The target is the epsilon subunit of DNA-directed RNA polymerase from Lactobacillaceae: MIYKVLYQPNPQENPKRESTKSLYLNANTEAEVRDLIRDNTSYTVEYIQPLAGKHLEFEQKEPGFKITEFK

The starting binder is an antibody Fv: VH: QVQLVQSGAEVKKPGSSVKVSCKASGGTLSGYAVNWVRQAPGQGLEWMGGIIRNYGLANYAQKFQGRVTITADKSTSTAYMELSSLRSEDTAVYYCARLLVRGGDILWAMDVWGQGTTVTVSS VL: QSVLTQPPSASGTPGQRVTISCSGSSSKKGMPLINWYQQLPGTAPKLLIYDDDDRPSGVPDRFSGSKSGTSASLAISGLQSEDEADYYCAAFDHWTLITVFGGGIKLTVL

Predicted starting complex, target first:
């Protein structure tokens, strides 16, 4: 399932909506998404949403849409 | 079915604050995100902000940033909206509404609305 | 950020079909998913249509939604006097997590 993650990239700064960034992950659960972010980044997660159906189709229209993969 | 019951009408002076409550009846807020929408007399609907329950963050329309605080109390199934530094143009009906959830997806439509709370700001 | 524009009013006669419009400013992804609300005089809004064309349980099928390009439409067939109300389109922006309402359209049934 695709999850959209909104996050703050720098844990040293006060969180602001202007500095909020997004990424997309393929995962089975929200807990797996949190584990992937915790294990692979120093990001502060603000929001995790499963995306499917019409909502996923709409967001996939963004020219730079991509699934983030951690190795 | 879930109903949202809001606190009663308020008359406030400019410069004061108001805190409106929104309690779920016939269910809980634990599975729902609550949004706040206001409507000034003779005007359209204006989104103020909402809580995304799973993350504890409130998000606000830029117009209200710094003046509005949206919170929730899970133990009482009650959401709150507090608007500070009131002005006469804040006179409006304030609605709470929950987001529709279907099959685990948040559909971002507001399917259940509170009855509205009239706030009058006058000197 | 998207802005939703609606004409201020529309009218129709009982039994006819009317179409209520909602126009968006283009984002680079086109018009987002649109929800429609009915507000009868003196009442809270009621959800009529979500995600462009889906009806919640209890909404009659004479209400229908569609979207093409930067324009969304709510169609009401078999118009009835109780359909006289204000109608709002709304969109949720998945990037900024905000909701935007159109200005609303007053439907008069003559």
């Amino acid at each position: 399932m695709i999850y959209k993650v909104l996050y703050q990239p720098n844990p040293q700064e006060n969180p602001k909506r202007e500095s909020t960034k997004s990424l997309y992950l393929n995962a089975n659960t929200e807990a797996e998404v949190r584990d992937l972010i915790r294990d692979n980044t120093s990001y502060t997660v603000e929001y995790i949403q499963p995306l499917a159906g019409k909502h996923l189709e709409f967001e996939q229209k963004e020219p730079g849409f991509k699934i983030t993969e951690f190795k | 079915q879930v109903q949202l019951v809001q606190s009663g009408a308020e008359v406030k002076k400019p410069g004061s604050s108001v805190k409106v409550s929104c309690k779920a009846s016939g269910g809980t807020l634990s599975g729902y995100a609550v949004n706040w929408v206001r409507q000034a007399p003779g005007q359209g609907l204006e989104w103020m902000g909402g809580i995304i329950r799973n993350y504890g963050l409130a998000n606000y329309a830029q117009k209200f940033q710094g003046r509005v605080t949206i919170t929730a109390d899970k133990s009482t199934s009650t959401a709150y909206m507090e608007l500070s530094s009131l002005r006469s143009e804040d006179t409006a009906v304030y609605y709470c509404a929950r987001l529709l959830v279907r099959g685990g997806d948040i559909l971002w439509a507001m399917d259940v609305w509170g009855q509205g709370t009239t706030v009058t700001v006058s000197s | 950020q998207s802005v939703l524009t609606q004409p201020p009013s529309a009218s129709g006669t009982p039994g006819q079909r009317v179409t209520i419009s909602c126009s968006g400013s283009s984002s680079k992804k086109g018009m987002p998913l649109i929800n429609w609300y009915q507000q009868l005089p003196g009442t809270a809004p009621k959800l009529l249509i979500y995600d462009d064309d889906d009806r919640p349980s209890g909404v009659p099928d004479r209400f229908s939604g569609s979207k093409s390009g930067t324009s969304a439409s709510l169609a009401i067939s078999g118009l009835q006097s109780e359909d006289e109300a204000d109608y709002y389109c709304a969109a949720f922006d998945h990037w900024t997590l905000i909701t935007v309402f159109g200005g609303g359209i007053k439907l008069t049934v003559l």

The site combines strand and helix surfaces. VH rests on target strand residues Glu46, Tyr47 and Gln49, while VL meets a helical stretch bearing target Lys54, His55, Phe58 and Glu59, with Glu62 just beyond. Numbering is sequential along each chain. Binder residues carry the label VH or VL, and unlabelled residues belong to the target.

Every structure and outcome here is predicted, and none is measured. Each design is built on the running best, initially the starting binder, and compared with it.

Which direction does binding move with VL p.Leu33Thr, which replaces a leucine lying against Lys54 and His55? Sharply downward, in the prediction. No reliable pose emerges, so the new contacts are unknown. Leucine's size and shape may suit this patch better than a short, polar side chain does.

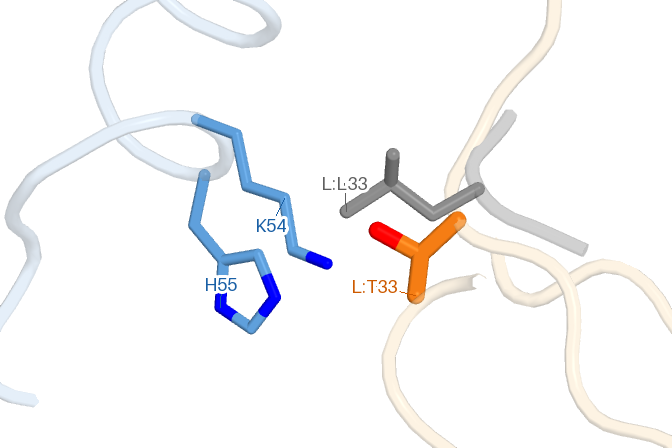
VL p.Leu33Thr is shown beside Lys54 and His55, with the old side chain gray, the new one orange and target residues blue. In every panel, a dashed line is a polar contact in that particular model; a bond that most other predictions lack is treated as absent in the text.

Is VL p.Trp95Lys, at a tryptophan resting on Glu62, a gain, a loss or neutral for binding? It is predicted to be neutral, and is not kept. The lysine forms a salt bridge with Glu62, which perhaps just repays the loss of aromatic packing.

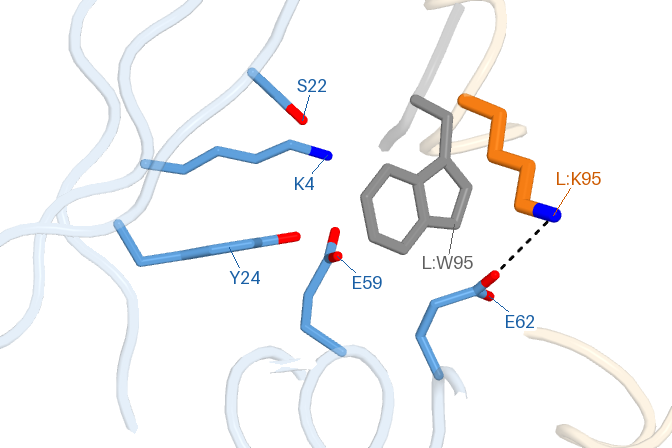
VL p.Trp95Lys is shown with Lys4, Tyr24, Glu59 and Glu62.

Would VH p.Asp105Gln, at an aspartate that only grazes Pro50, make binding worse or better? Far better, as modelled, and this becomes the running best. Glutamine packs against Pro50 and Leu51 and hydrogen-bonds to the Ala52 backbone. Its longer, neutral side chain probably supplies both the reach and the hydrogen-bond donor that aspartate lacks.

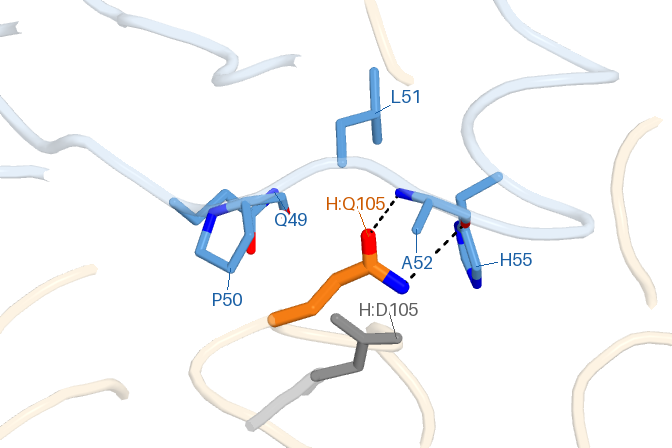
VH p.Asp105Gln is shown with Pro50, Leu51 and Ala52.

VL Leu33 lies against Lys54 and His55, and VL Asp51 hydrogen-bonds to both. If the binder carried VL p.Leu33Gly/VL p.Asp51Glu, would binding get stronger? No, it is expected to weaken. Glutamate keeps the hydrogen bonds, but glycine hardly reaches His55, and VL Asp54 loses its salt bridge to Lys54. Reduced packing is a plausible cause, though the edits are not separated.

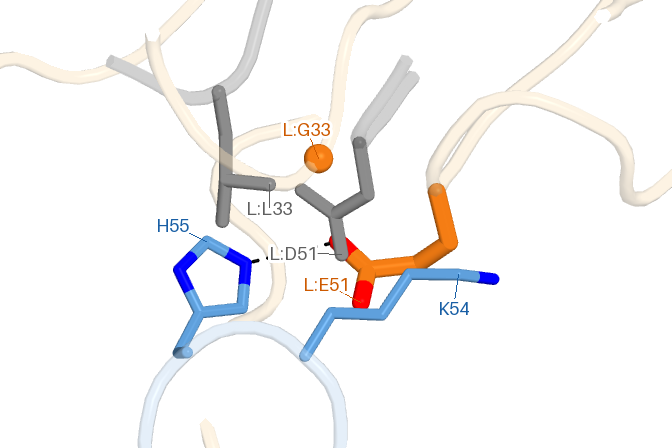
VL p.Leu33Gly/VL p.Asp51Glu is shown with Lys54 and His55.

VH Gly103 brushes Pro50, and VL His94 sits against Phe58 and Glu59. Is it true that VH p.Gly103Trp/VL p.His94Lys would favor binding? False; the pair is predicted to disfavor it. Tryptophan adds bulk without gaining contact. Lysine keeps the packing and reaches Glu62, while VL Thr96 loses a backbone hydrogen bond to Arg17. These contacts do not single out a cause.

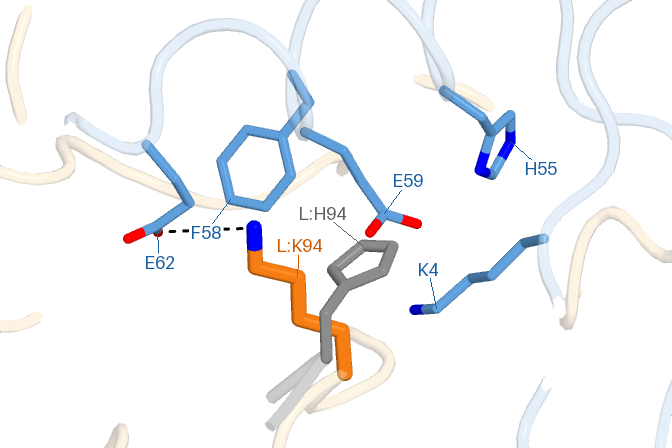
VL p.His94Lys is shown with Phe58, Glu59 and Glu62.

VH Gln105 holds Pro50, Leu51 and Ala52, and VL Asp53 pairs with Lys54. Should VH p.Gln105Thr/VL p.Asp53Gln count as a gain of binding? No, it brings a large predicted loss. Threonine hydrogen-bonds to the Pro50 backbone but gives up the packing, and neutral VL Gln53 cannot keep the salt bridge. Both changes may contribute.

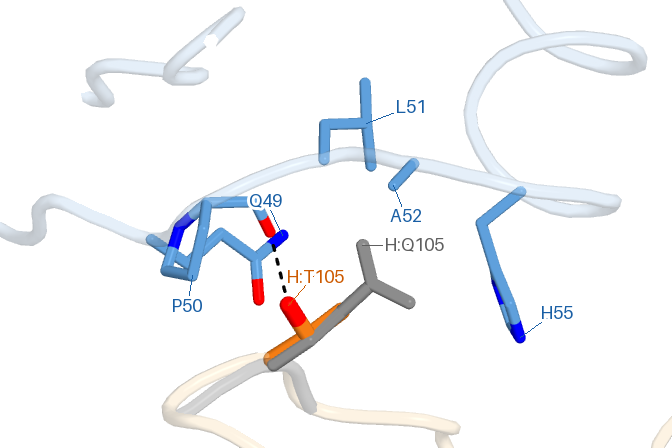
VH p.Gln105Thr is shown with Pro50, Leu51 and Ala52.

VH Arg53 touches Tyr47 and bonds to the Ile48 backbone, close to the like charge of Arg34. Which way does binding move with VH p.Arg53Phe/VH p.Gln105Tyr, which also replaces the glutamine on Pro50 through Ala52? Downward, as computed. Phenylalanine finds no lasting contact, and tyrosine leans on Pro50 and Ala52 without the hydrogen bond. New contacts from VH Tyr55 apparently fail to compensate.

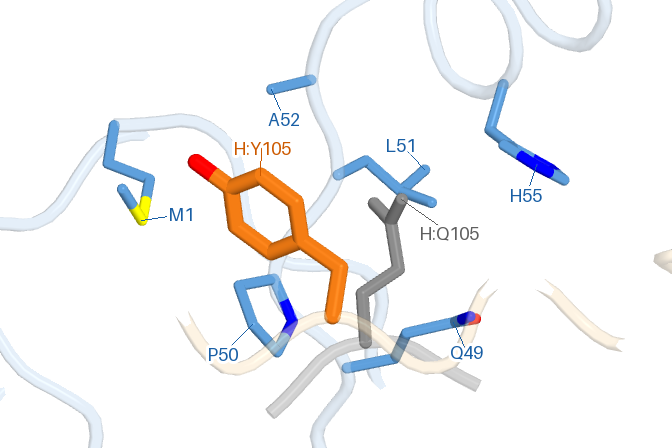
VH p.Gln105Tyr is shown with Gln49, Pro50, Leu51 and Ala52.

Is VH p.Arg53Pro/VH p.Gln105Asp, replacing those same two contact residues, a gain, a loss or neutral? A large loss of binding is predicted. Neither new residue holds the target, the pose shifts, and VH Ile106 loses its backbone hydrogen bond to Gln49. Restoring the aspartate probably explains much of this, and proline may also constrain its loop.

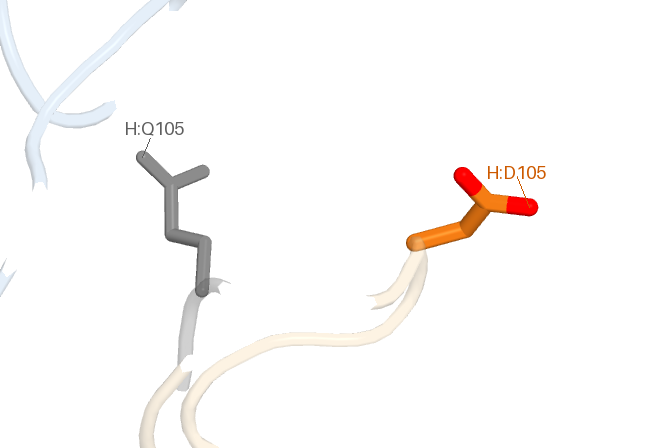
VH p.Gln105Asp is shown with the old binder laid onto the new pose.

VH Ile106 makes a backbone hydrogen bond to Gln49, and VL Leu97 touches Leu6 and Arg17. Would VH p.Ile106Tyr/VL p.Leu97Ile make binding worse or better? Neither, in the prediction, so the running best stands. Tyrosine keeps the bond and adds packing against Gln49, while isoleucine retains only Leu6. A backbone bond can plausibly tolerate different side chains.

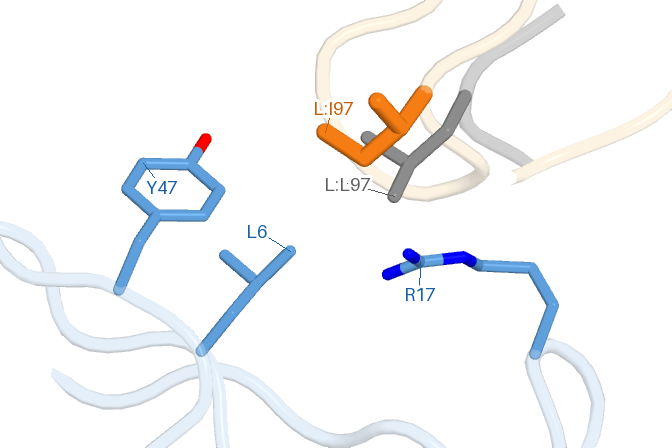
VL p.Leu97Ile is shown with Leu6, Arg17 and Tyr47.

If the binder carried VL p.Met31Ser, at a methionine that skims Phe58, would binding get stronger? No, modelled binding stays about the same, and the edit is dropped. Serine is just as peripheral. A few contacts elsewhere lapse, but this side chain seems to contribute little.

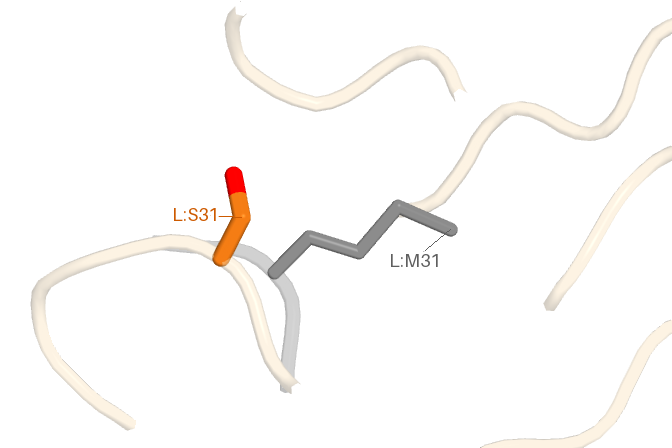
VL p.Met31Ser is shown with no target residue near enough to draw.

VH Ala58 has no stable contact, while VL Trp95 rests on Glu62 and makes a backbone hydrogen bond to Arg17. Is it true that VH p.Ala58Thr/VL p.Trp95Lys would favor binding? True, as predicted, and both edits enter the running best. Lysine forms a salt bridge with Glu62, threonine brushes Arg17, and VH Tyr55 gains contacts with Glu30, Tyr47 and Ile48. The lysine alone is neutral in the starting binder, so the gain may depend on the threonine or on the changed context.

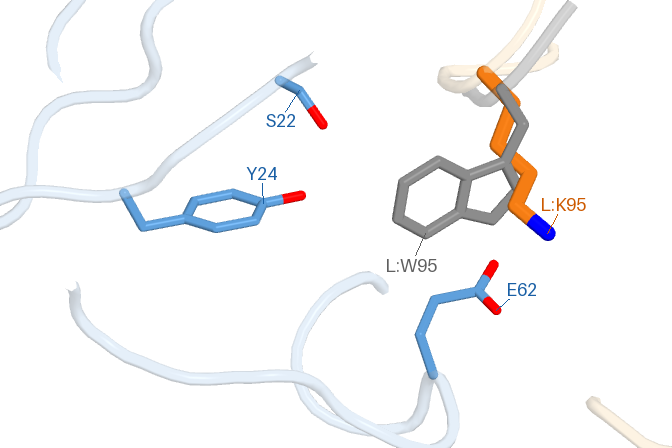
VL p.Trp95Lys is shown with Ser22, Tyr24 and Glu62.

VL Leu33 covers Lys54 and His55, and VL Asp53 pairs with Lys54. Should VL p.Leu33Ile/VL p.Asp53Tyr be considered a gain? No, it is predicted to lose binding. Isoleucine keeps both contacts and adds Phe58, but tyrosine scarcely meets Lys54. Salt bridges from VL positions 53 and 54 disappear, and a new one from VL Asp52 may be too little to replace them.

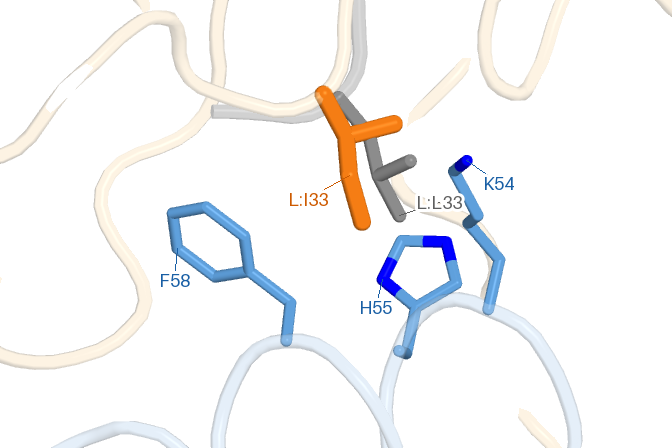
VL p.Leu33Ile is shown with Lys54, His55 and Phe58.

Which direction does binding move with VH p.Trp108Leu, at a tryptophan now in light contact with Tyr47, Gln49 and His55? Downward, as modelled. Leucine packs against His55, so the contacts do not explain the loss. The large ring may help support its own loop.

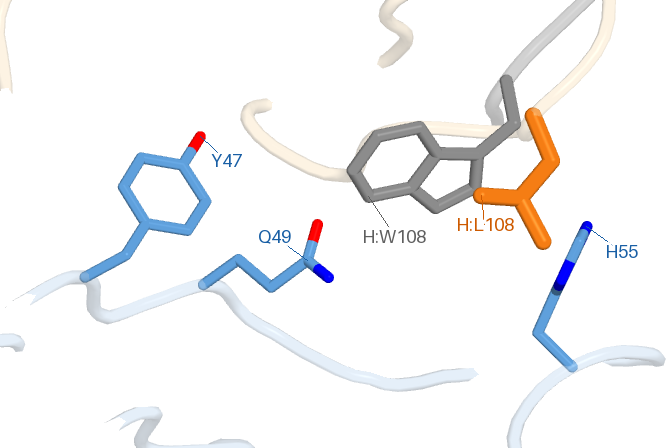
VH p.Trp108Leu is shown with Tyr47, Gln49 and His55.

Is VH p.Gly104Ser, at a glycine grazing Gln49 and Pro50, a gain, a loss or neutral? The computed effect on binding is neutral, and the glycine stays. Serine settles against Pro50, but the added contact is probably too small to matter.

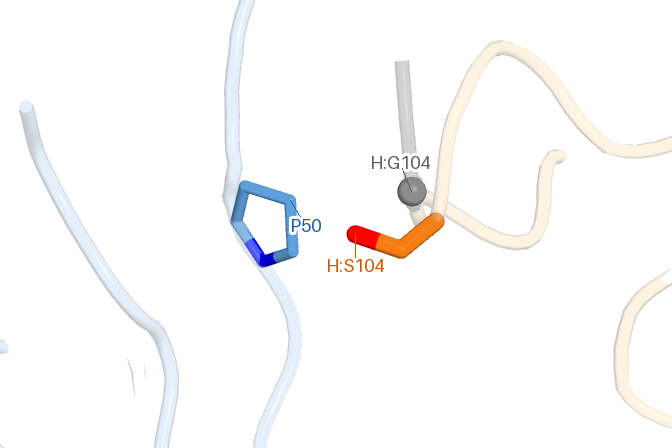
VH p.Gly104Ser is shown with Pro50.

VH Leu57 lies on Glu46 and Tyr47, and VL Leu97 on Leu6. Would VH p.Leu57Phe/VL p.Leu97Asp make binding worse or better? Neither, by prediction, and the pair is not kept. Phenylalanine extends to Leu6, while aspartate leaves Leu6 for a salt bridge with Arg17. This looks like an even trade.

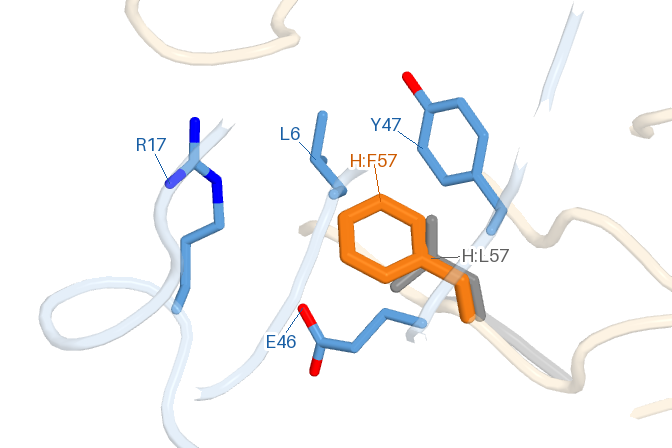
VH p.Leu57Phe is shown with Leu6, Arg17, Glu46 and Tyr47.

In the running best, VH Arg53 has no lasting contact and VL Gly30 only skims Phe58. With VH p.Arg53Val/VL p.Gly30Arg, would binding get stronger? Yes, it is predicted to, and both edits are carried forward. VL Arg30 packs against Phe58 and Lys61, bonds to the Phe58 backbone and takes over a Glu62 salt bridge from VL Lys29. Valine makes no stable contact but removes a positive charge once near Arg34. The arginine's contacts are a likely reason, although neither edit is tested alone.

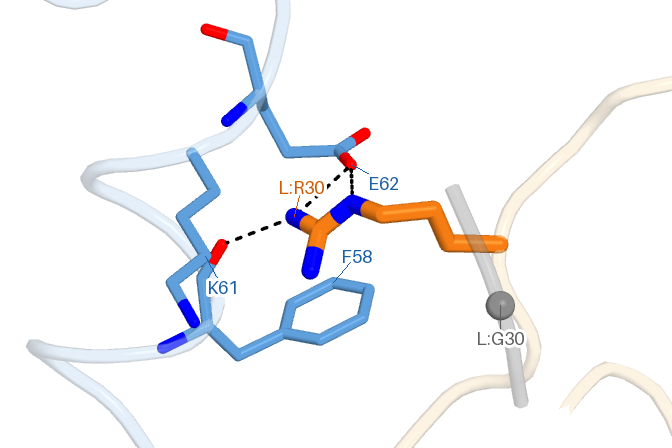
VL p.Gly30Arg is shown with Phe58, Lys61 and Glu62.

VH Gln105 still grips Pro50 through Ala52, whereas VL Phe92 has no regular target partner. Is it true that VH p.Gln105Asp/VL p.Phe92Thr would favor binding? False; predicted binding falls steeply. Neither replacement engages the target, and VL His94 loses its hydrogen bond to Glu59. Losing the glutamine is probably the main cost, though the threonine may add to it.

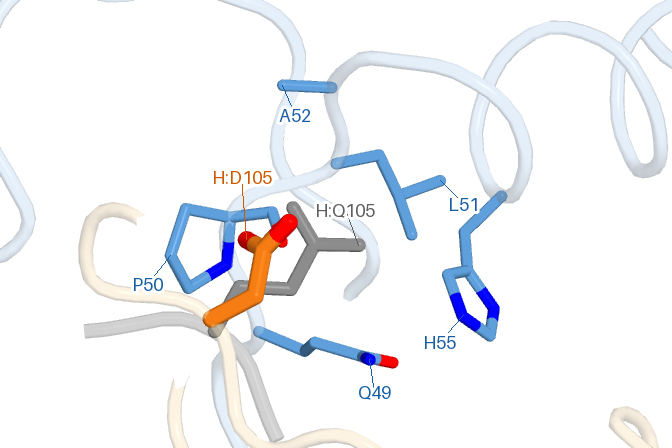
VH p.Gln105Asp is shown with Pro50, Leu51 and Ala52.

VH Gly104 brushes Gln49 and Pro50, and VH Ile106 has its backbone bond to Gln49. Should VH p.Gly104Ser/VH p.Ile106Val count as a gain? No, the expected effect on binding is neutral. Both new residues touch the target only lightly. Added packing of VH Trp108 against Tyr47 and VL Asp51 against His55 may offset the lost bond.

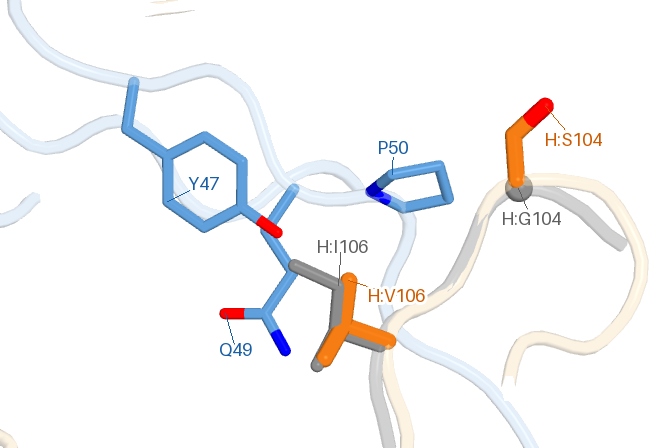
VH p.Gly104Ser/VH p.Ile106Val is shown with Tyr47, Gln49 and Pro50.

The best design overall carries VH p.Arg53Val/VH p.Ala58Thr/VH p.Asp105Gln and VL p.Gly30Arg/VL p.Trp95Lys. It is predicted to bind far better than the start, with a confidently modelled interface.

Its sequence is: VH: QVQLVQSGAEVKKPGSSVKVSCKASGGTLSGYAVNWVRQAPGQGLEWMGGIIVNYGLTNYAQKFQGRVTITADKSTSTAYMELSSLRSEDTAVYYCARLLVRGGQILWAMDVWGQGTTVTVSS VL: QSVLTQPPSASGTPGQRVTISCSGSSSKKRMPLINWYQQLPGTAPKLLIYDDDDRPSGVPDRFSGSKSGTSASLAISGLQSEDEADYYCAAFDHKTLITVFGGGIKLTVL

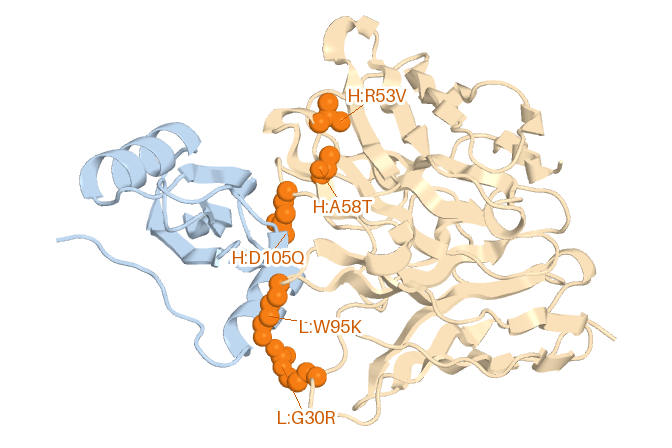
The whole final complex is shown with the target pale blue, the binder pale orange and side chains that differ from the start as orange spheres.

Against this target, the predictions most clearly favor glutamine at VH 105, where it can pack against Pro50 and Leu51 and bond to the Ala52 backbone. Around Lys54 and His55, they favor leucine at VL 33 beside aspartates at VL 51, 53 and 54. Near Glu62, they favor long, positive side chains at VL 30 and 95, although each improves the design only in company with another edit. They also favor keeping VH Trp108 and probably VL His94, while VH Ile52, VH Tyr55 and VH Leu57 cover the strand at Glu46 and Tyr47.

VL 31 and 97 and VH 57, 104 and 106 tolerate the replacements tried, with no predicted benefit. The changes to avoid are aspartate at VH 105, threonine at VL 33 and leucine at VH 108. On the less certain evidence of paired edits, the predictions also disfavor threonine or tyrosine at VH 105, glycine or isoleucine at VL 33, and removing the negative charge at VL 53 that faces Lys54.